The target is the plasmid stabilisation system protein from Lachnospiraceae.

Target sequence: MTYNLIITETANNALDEIVYYIINKLKNPLAAIDFLNEVQSKYENVCVNPEMYEYVRDQRLAEKGYRKIPVDNYVIFYLVNDEKKEIEIHDVFYCRENYGRFL

Starting nanobody, numbered sequentially: QVQLQESGGGLVQAGGSLRLSCVASGRSFGRAMMVWFRQAPGKERKFVAAIIRGEAVYAESVKGRFTISRDNAKNTVHLQMNSLKPEDTAVYYCHSFDVQYLGSYWGKGTQVTVSS

Structure prediction before any mutation:
Amino acid sequence: MTYNLIITETANNALDEIVYYIINKLKNPLAAIDFLNEVQSKYENVCVNPEMYEYVRDQRLAEKGYRKIPVDNYVIFYLVNDEKKEIEIHDVFYCRENYGRFL
Amino acid sequence: QVQLQESGGGLVQAGGSLRLSCVASGRSFGRAMMVWFRQAPGKERKFVAAIIRGEAVYAESVKGRFTISRDNAKNTVHLQMNSLKPEDTAVYYCHSFDVQYLGSYWGKGTQVTVSS
Repeated sequence: MTYNLIITETANNALDEIVYYIINKLKNPLAAIDFLNEVQSKYENVCVNPEMYEYVRDQRLAEKGYRKIPVDNYVIFYLVNDEKKEIEIHDVFYCRENYGRFL
Repeated sequence: QVQLQESGGGLVQAGGSLRLSCVASGRSFGRAMMVWFRQAPGKERKFVAAIIRGEAVYAESVKGRFTISRDNAKNTVHLQMNSLKPEDTAVYYCHSFDVQYLGSYWGKGTQVTVSS
């Protein structure tokens, strides 16, 4: 069974910012393409296996059900909506960012 | 389910100009990252220019000579290539990544040959 992917505007904007940074600041468009392909692959996998990734370390967010998908120096936070059979991608953070106040 | 088609390549003498176009069919790509790459025979594919959120970025080797632009109404990206040099000879590929729909797409390429 494959869950449907729902991506919030916040998560889309965060990915756009990361791609913009890699291309414009790092001058590395091949790395930007590789990053996006990895994101796409991990989204596909989590839709087939919703609980394959660990809960986030923050206990309050973990209690809400947040799990994390690591991609390079970033983490993607998502929730599994088992009732609707959806994976909800909520945000993307740089590793070691204090993401508790954003969620 | 986006197909990209490049056009505008050909043979041109050094110092000349060409205008490449990449037309997307299928979904609108107004938020997509659009990139031109080029590949000379036996070489790795190299970045030429990209456009995202209306901002353009260029490889140093083409700055000042090439201009990337986007017409979202026609789902088309252009690469205006001026002051062409023999080292610009390559197959030019259009590439698209749409973050919203998570699509990564490549065109089949168009040959640009710059003779001295």

All structures and binding outcomes described here are computational predictions, not measurements.

## Variant 1: position 31

With p.Arg31Lys in the binder's CDR1, predicted affinity is essentially unchanged. Arg31 forms salt bridges with target Glu9 and Asp16 and a hydrogen bond to Asn13, whereas lysine holds no stable contact. The lost contacts do not explain the neutral result, and the starting design remains the current lead.

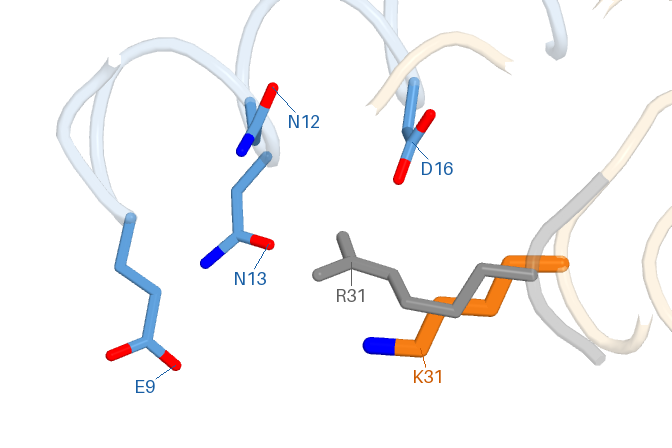
The p.Arg31Lys site, with the old side chain in gray, the new one in orange, and target Glu9, Asn12, Asn13 and Asp16 in blue. In every panel, a dashed line is a polar contact in that particular model; the description keeps to bonds found in a majority of the models.

## Variant 2: position 33

The CDR1 mutation p.Met33Leu strengthens the modelled interaction and is carried forward. Both side chains rest against target Ile23, and binder Ile52 gains contact with target Tyr20. Leucine, branched and less flexible, may fit this hydrophobic surface better.

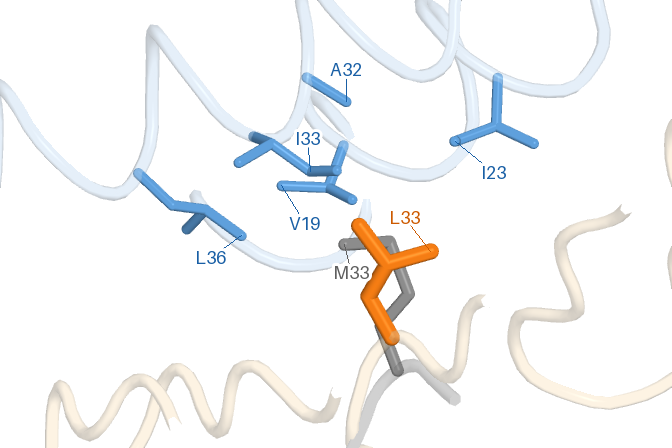
The p.Met33Leu site with target Val19, Ile23, Ala32, Ile33 and Leu36.

## Variant 3: position 97

In CDR3, p.Phe97Ile is computed to be neutral and is not kept. Phenylalanine lies against target Leu36, Asn37 and Gln40, while isoleucine meets Ile33 and Leu36. Elsewhere, the binder gains a backbone hydrogen bond to target Gln40 but loses some packing against Tyr20 and Asn24, so the changes may offset one another.

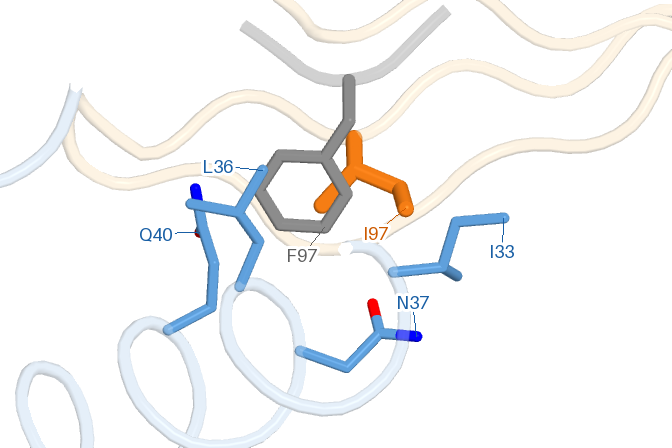
The p.Phe97Ile site with target Ile33, Leu36, Asn37 and Gln40.

## Variant 4: position 53

Predicted affinity falls sharply with p.Arg53Val in CDR2. In the current lead, Arg53 forms a salt bridge with target Glu17 and lies against Tyr20. Short, uncharged valine cannot reproduce that arrangement, which may be why the variant has no reliably predicted binding mode.

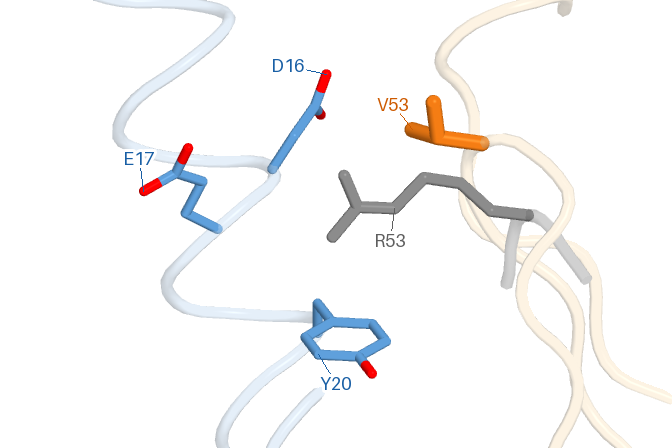
The p.Arg53Val site with target Asp16, Glu17 and Tyr20.

## Variant 5: position 99

Predicted affinity rises with p.Val99Ile in CDR3, and this variant becomes the current lead. Valine contacts only target Leu15, but isoleucine also reaches Asp16, Val19 and Leu36. Its extra carbon probably fills more of this largely hydrophobic patch.

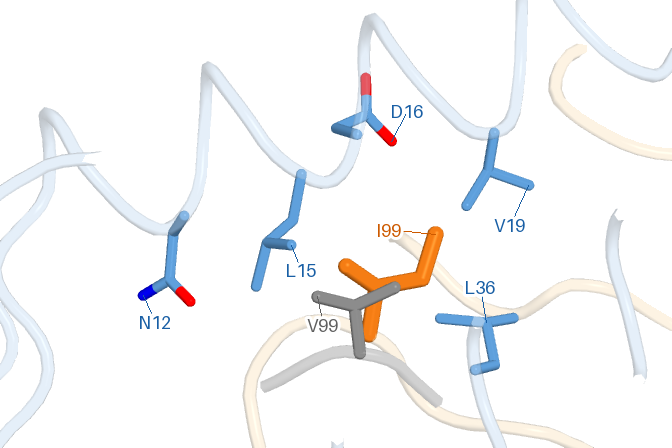
The p.Val99Ile site with target Asn12, Leu15, Asp16, Val19 and Leu36.

## Variant 6: position 102

The CDR3 mutation p.Leu102Glu is computed to be strongly unfavorable and is discarded. Leu102 sits against target Val39 and Tyr43 and makes a backbone hydrogen bond to Gln40. With glutamate, the binder's placement becomes uncertain, plausibly because a charge replaces nonpolar packing.

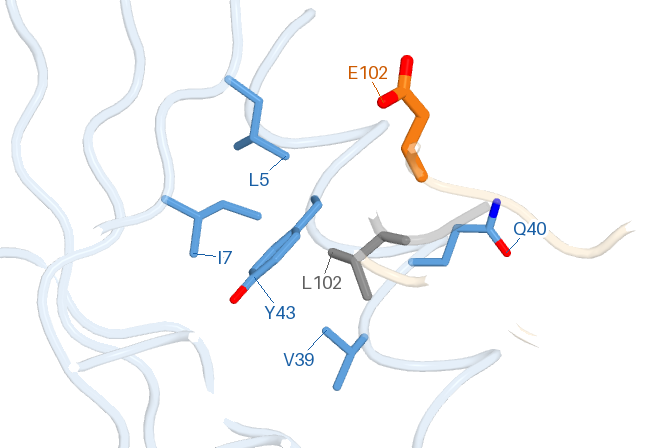
The p.Leu102Glu variant overlaid on the earlier design's pose, with target Leu5, Ile7, Val39, Gln40 and Tyr43.

## Variant 7: position 50

With p.Ala50Lys in CDR2, the modelled interaction gets much weaker, and the current lead stands. Ala50 only grazes target Pro29, and the lysine variant yields no dependable complex. A long, charged side chain probably cannot be accommodated here, so a light contact need not mean spare room.

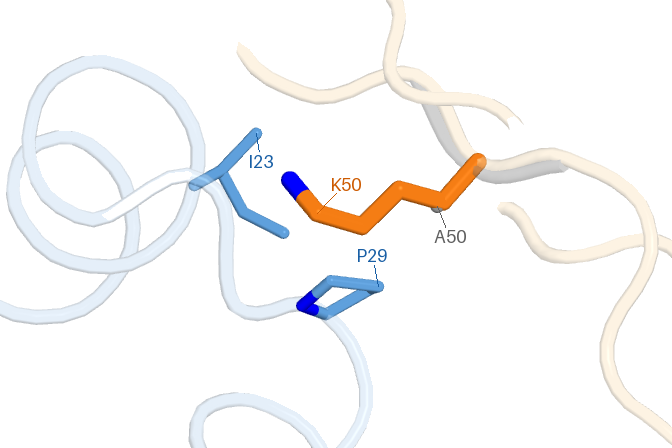
The p.Ala50Lys variant overlaid on the earlier design's pose, with target Ile23 and Pro29.

## Variant 8: position 33

Predicted affinity falls with p.Leu33Gln, so leucine stays. Leu33 contacts target Ile23 and Leu36, but glutamine retains only Leu36. The binder shifts, forming some new contacts while losing its hydrogen bond to target Asn13 and the packing of binder Val35 and Phe47 against target Ile33 and Pro29, respectively. A polar amide appears poorly suited to this hydrophobic site.

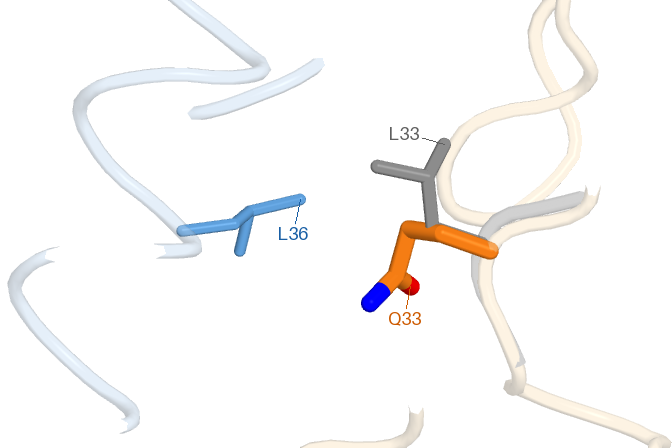
The p.Leu33Gln site with target Leu36, the old binder overlaid on the new pose.

## Variant 9: position 55

The CDR2 charge reversal p.Glu55Arg leaves the modelled interaction about as strong and is not adopted. Glu55 lies against target Tyr20 and Asn24, whereas arginine keeps Tyr20 and forms a salt bridge with Glu17. Binder Arg53 loses its own contacts with Glu17 and Tyr20, suggesting that the new bridge merely replaces an existing one.

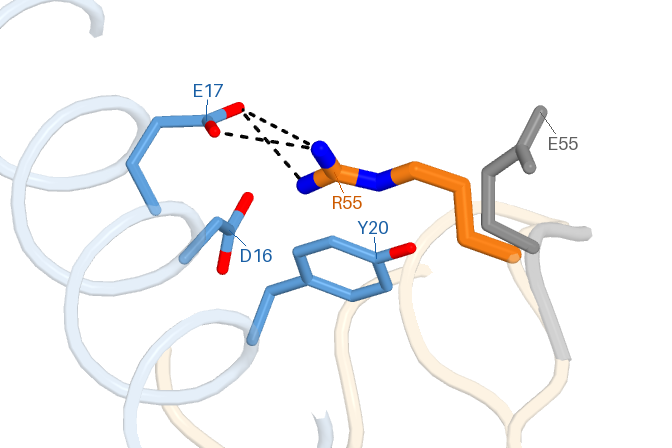
The p.Glu55Arg site with target Asp16, Glu17 and Tyr20, the old binder overlaid on the new pose.

## Variant 10: position 53

The mutation p.Arg53Thr is computed to be unfavorable and is dropped. In the current lead, Arg53 bridges both target Asp16 and Glu17 and rests against Tyr20. Threonine only brushes Tyr20, and binder Glu55 loses contact with that ring. A small hydroxyl-bearing side chain seems unable to stand in for arginine.

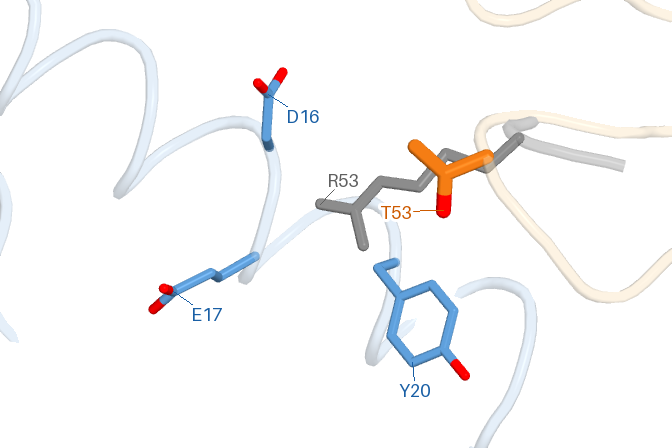
The p.Arg53Thr site with target Asp16, Glu17 and Tyr20.

## Variant 11: position 53

The modelled interaction weakens with p.Arg53Tyr, which is also set aside. Tyrosine contacts target Asp16 and hydrogen-bonds to it, but both salt bridges disappear, and binder positions 52 and 53 no longer lie against target Tyr20. The neutral hydrogen bond apparently does not make up for these losses.

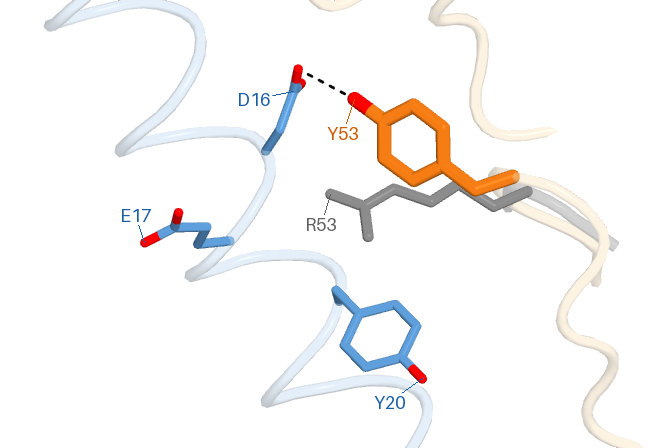
The p.Arg53Tyr site with target Asp16, Glu17 and Tyr20.

## Variant 12: position 53

With p.Arg53Lys, predicted affinity falls steeply, and arginine is retained. Although lysine preserves the positive charge, no trustworthy binding mode emerges. Together, the four substitutions suggest a need for arginine itself, whose long side chain and flat guanidinium group can engage target Asp16, Glu17 and Tyr20 at once.

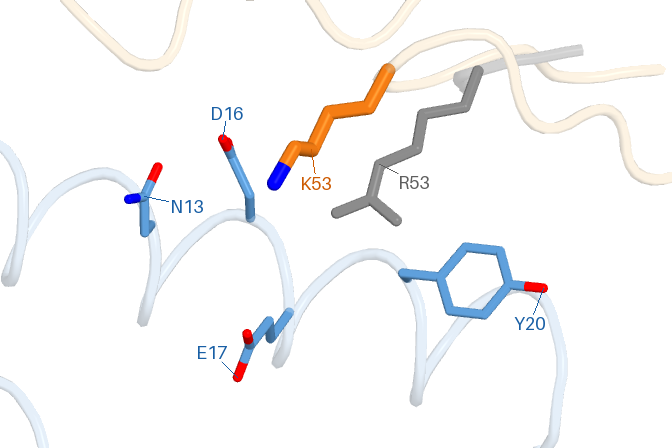
The p.Arg53Lys site with target Asn13, Asp16, Glu17 and Tyr20.

## Variant 13: position 54

In CDR2, p.Gly54Asp is computed to be favorable and joins the current lead. Glycine has no persistent target contact, and aspartate only skims target Tyr20. The contacts do not account for the gain, although replacing a flexible glycine might steady the loop.

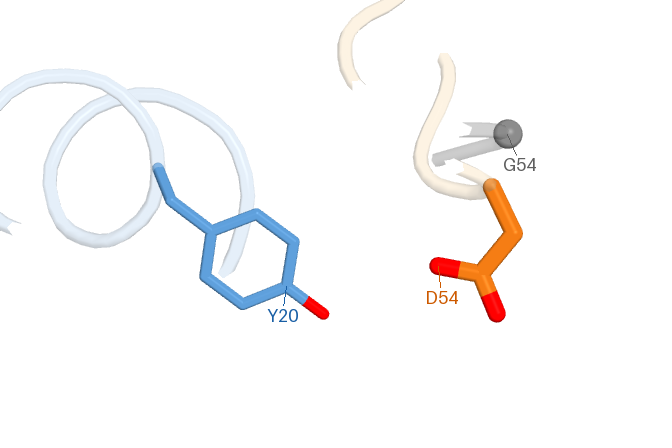
The p.Gly54Asp site with target Tyr20.

## Variant 14: position 52

The modelled interaction gets stronger with p.Ile52Phe in CDR2, and the mutation is kept. Phenylalanine preserves isoleucine's contacts with target Val19, Tyr20 and Ile23 and adds Asp16. Binder Phe37 and Ala50 gain packing against target Leu30 and Pro29, respectively, while binder Leu33 loses target Leu36 and binder Ile99 loses target Asp16. On balance, the larger ring probably covers this helix face better.

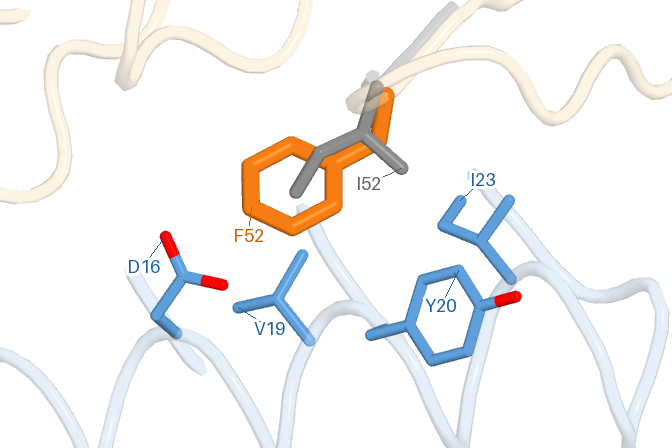
The p.Ile52Phe site with target Asp16, Val19, Tyr20 and Ile23.

## Variant 15: position 100

The CDR3 mutation p.Gln100Arg lowers predicted affinity and is not retained. Glutamine makes only glancing contact with target Ile7 and Asn12, whereas arginine lies against Asn12 and forms a salt bridge with Glu9. These added contacts do not explain the decline, though competition with binder Arg31 for target Glu9 is one possibility.

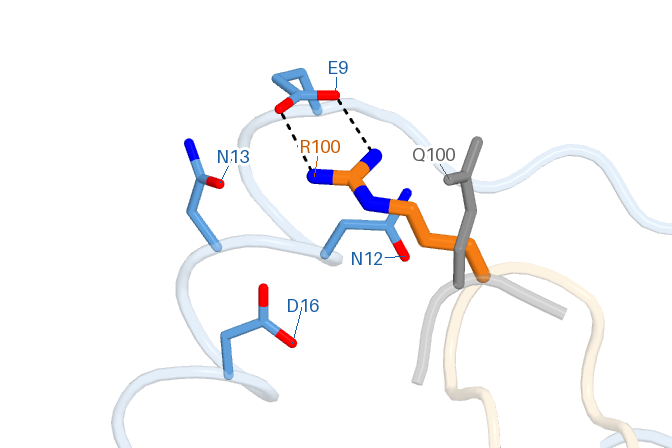
The p.Gln100Arg site with target Glu9, Asn12, Asn13 and Asp16.

## Variant 16: position 29

Predicted affinity holds steady with p.Phe29Ile in CDR1, so the current lead is unchanged. Neither side chain makes lasting contact with the target, which probably explains the tolerance. Binder Ile99 regains contact with target Asp16, without evident benefit.

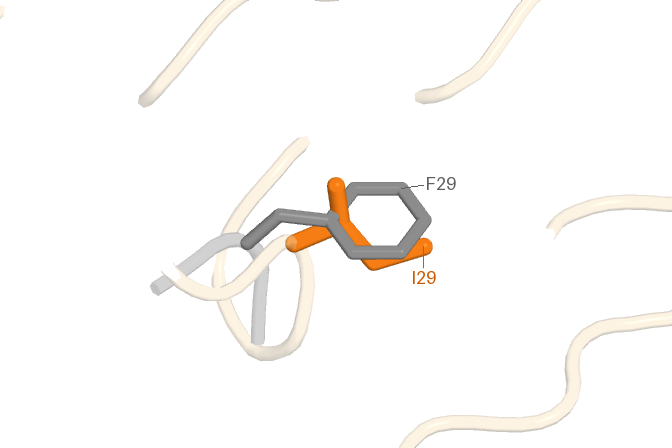
The p.Phe29Ile site, with no target residue near enough to be drawn.

## Overall best design

The best design is variant 14, carrying p.Met33Leu + p.Ile52Phe + p.Gly54Asp + p.Val99Ile. Its interface is predicted with confidence, and its modelled interaction is much stronger than that of the starting nanobody.

Final sequence: QVQLQESGGGLVQAGGSLRLSCVASGRSFGRALMVWFRQAPGKERKFVAAIFRDEAVYAESVKGRFTISRDNAKNTVHLQMNSLKPEDTAVYYCHSFDIQYLGSYWGKGTQVTVSS

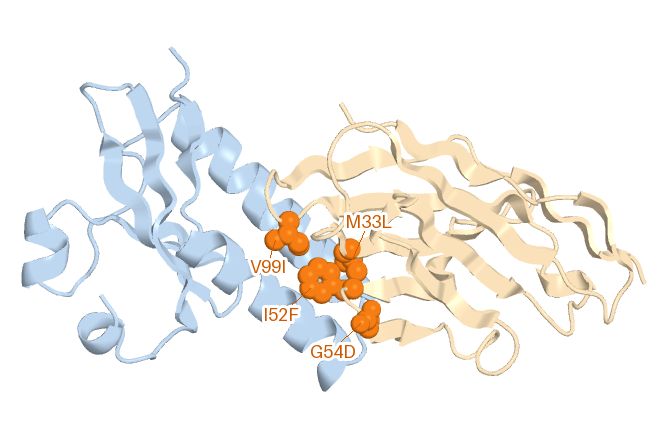
The whole final complex, with the target in pale blue, the binder in pale orange and side chains that differ from the start as orange spheres.

## What the predictions favor

The predictions favor close hydrophobic coverage of the target's helices. Binder Leu33, Phe52 and Ile99 together cover target Leu15, Val19, Tyr20, Ile23, Ala32 and Leu36, while binder Leu102 lies against target Val39, Gln40 and Tyr43. Position 97 accepts phenylalanine or isoleucine. Binder Val35, Phe37, Phe47 and Val57, none of them varied, extend the surface across target Ile23, Pro29, Leu30 and Ile33.

Among polar residues, the clearest computed preference is for binder Arg53, facing target Asp16, Glu17 and Tyr20. Aspartate is favored over glycine at binder position 54 for uncertain reasons, and positions 29, 31 and 55 tolerate the substitutions tried.

The predictions argue against replacing binder Arg53, even with lysine, placing polar or charged side chains at positions 33 and 102, or putting a long, charged residue at position 50. New salt bridges from binder positions 55 and 100 bring no predicted gain, and arginine at 100 is computed to be unfavorable.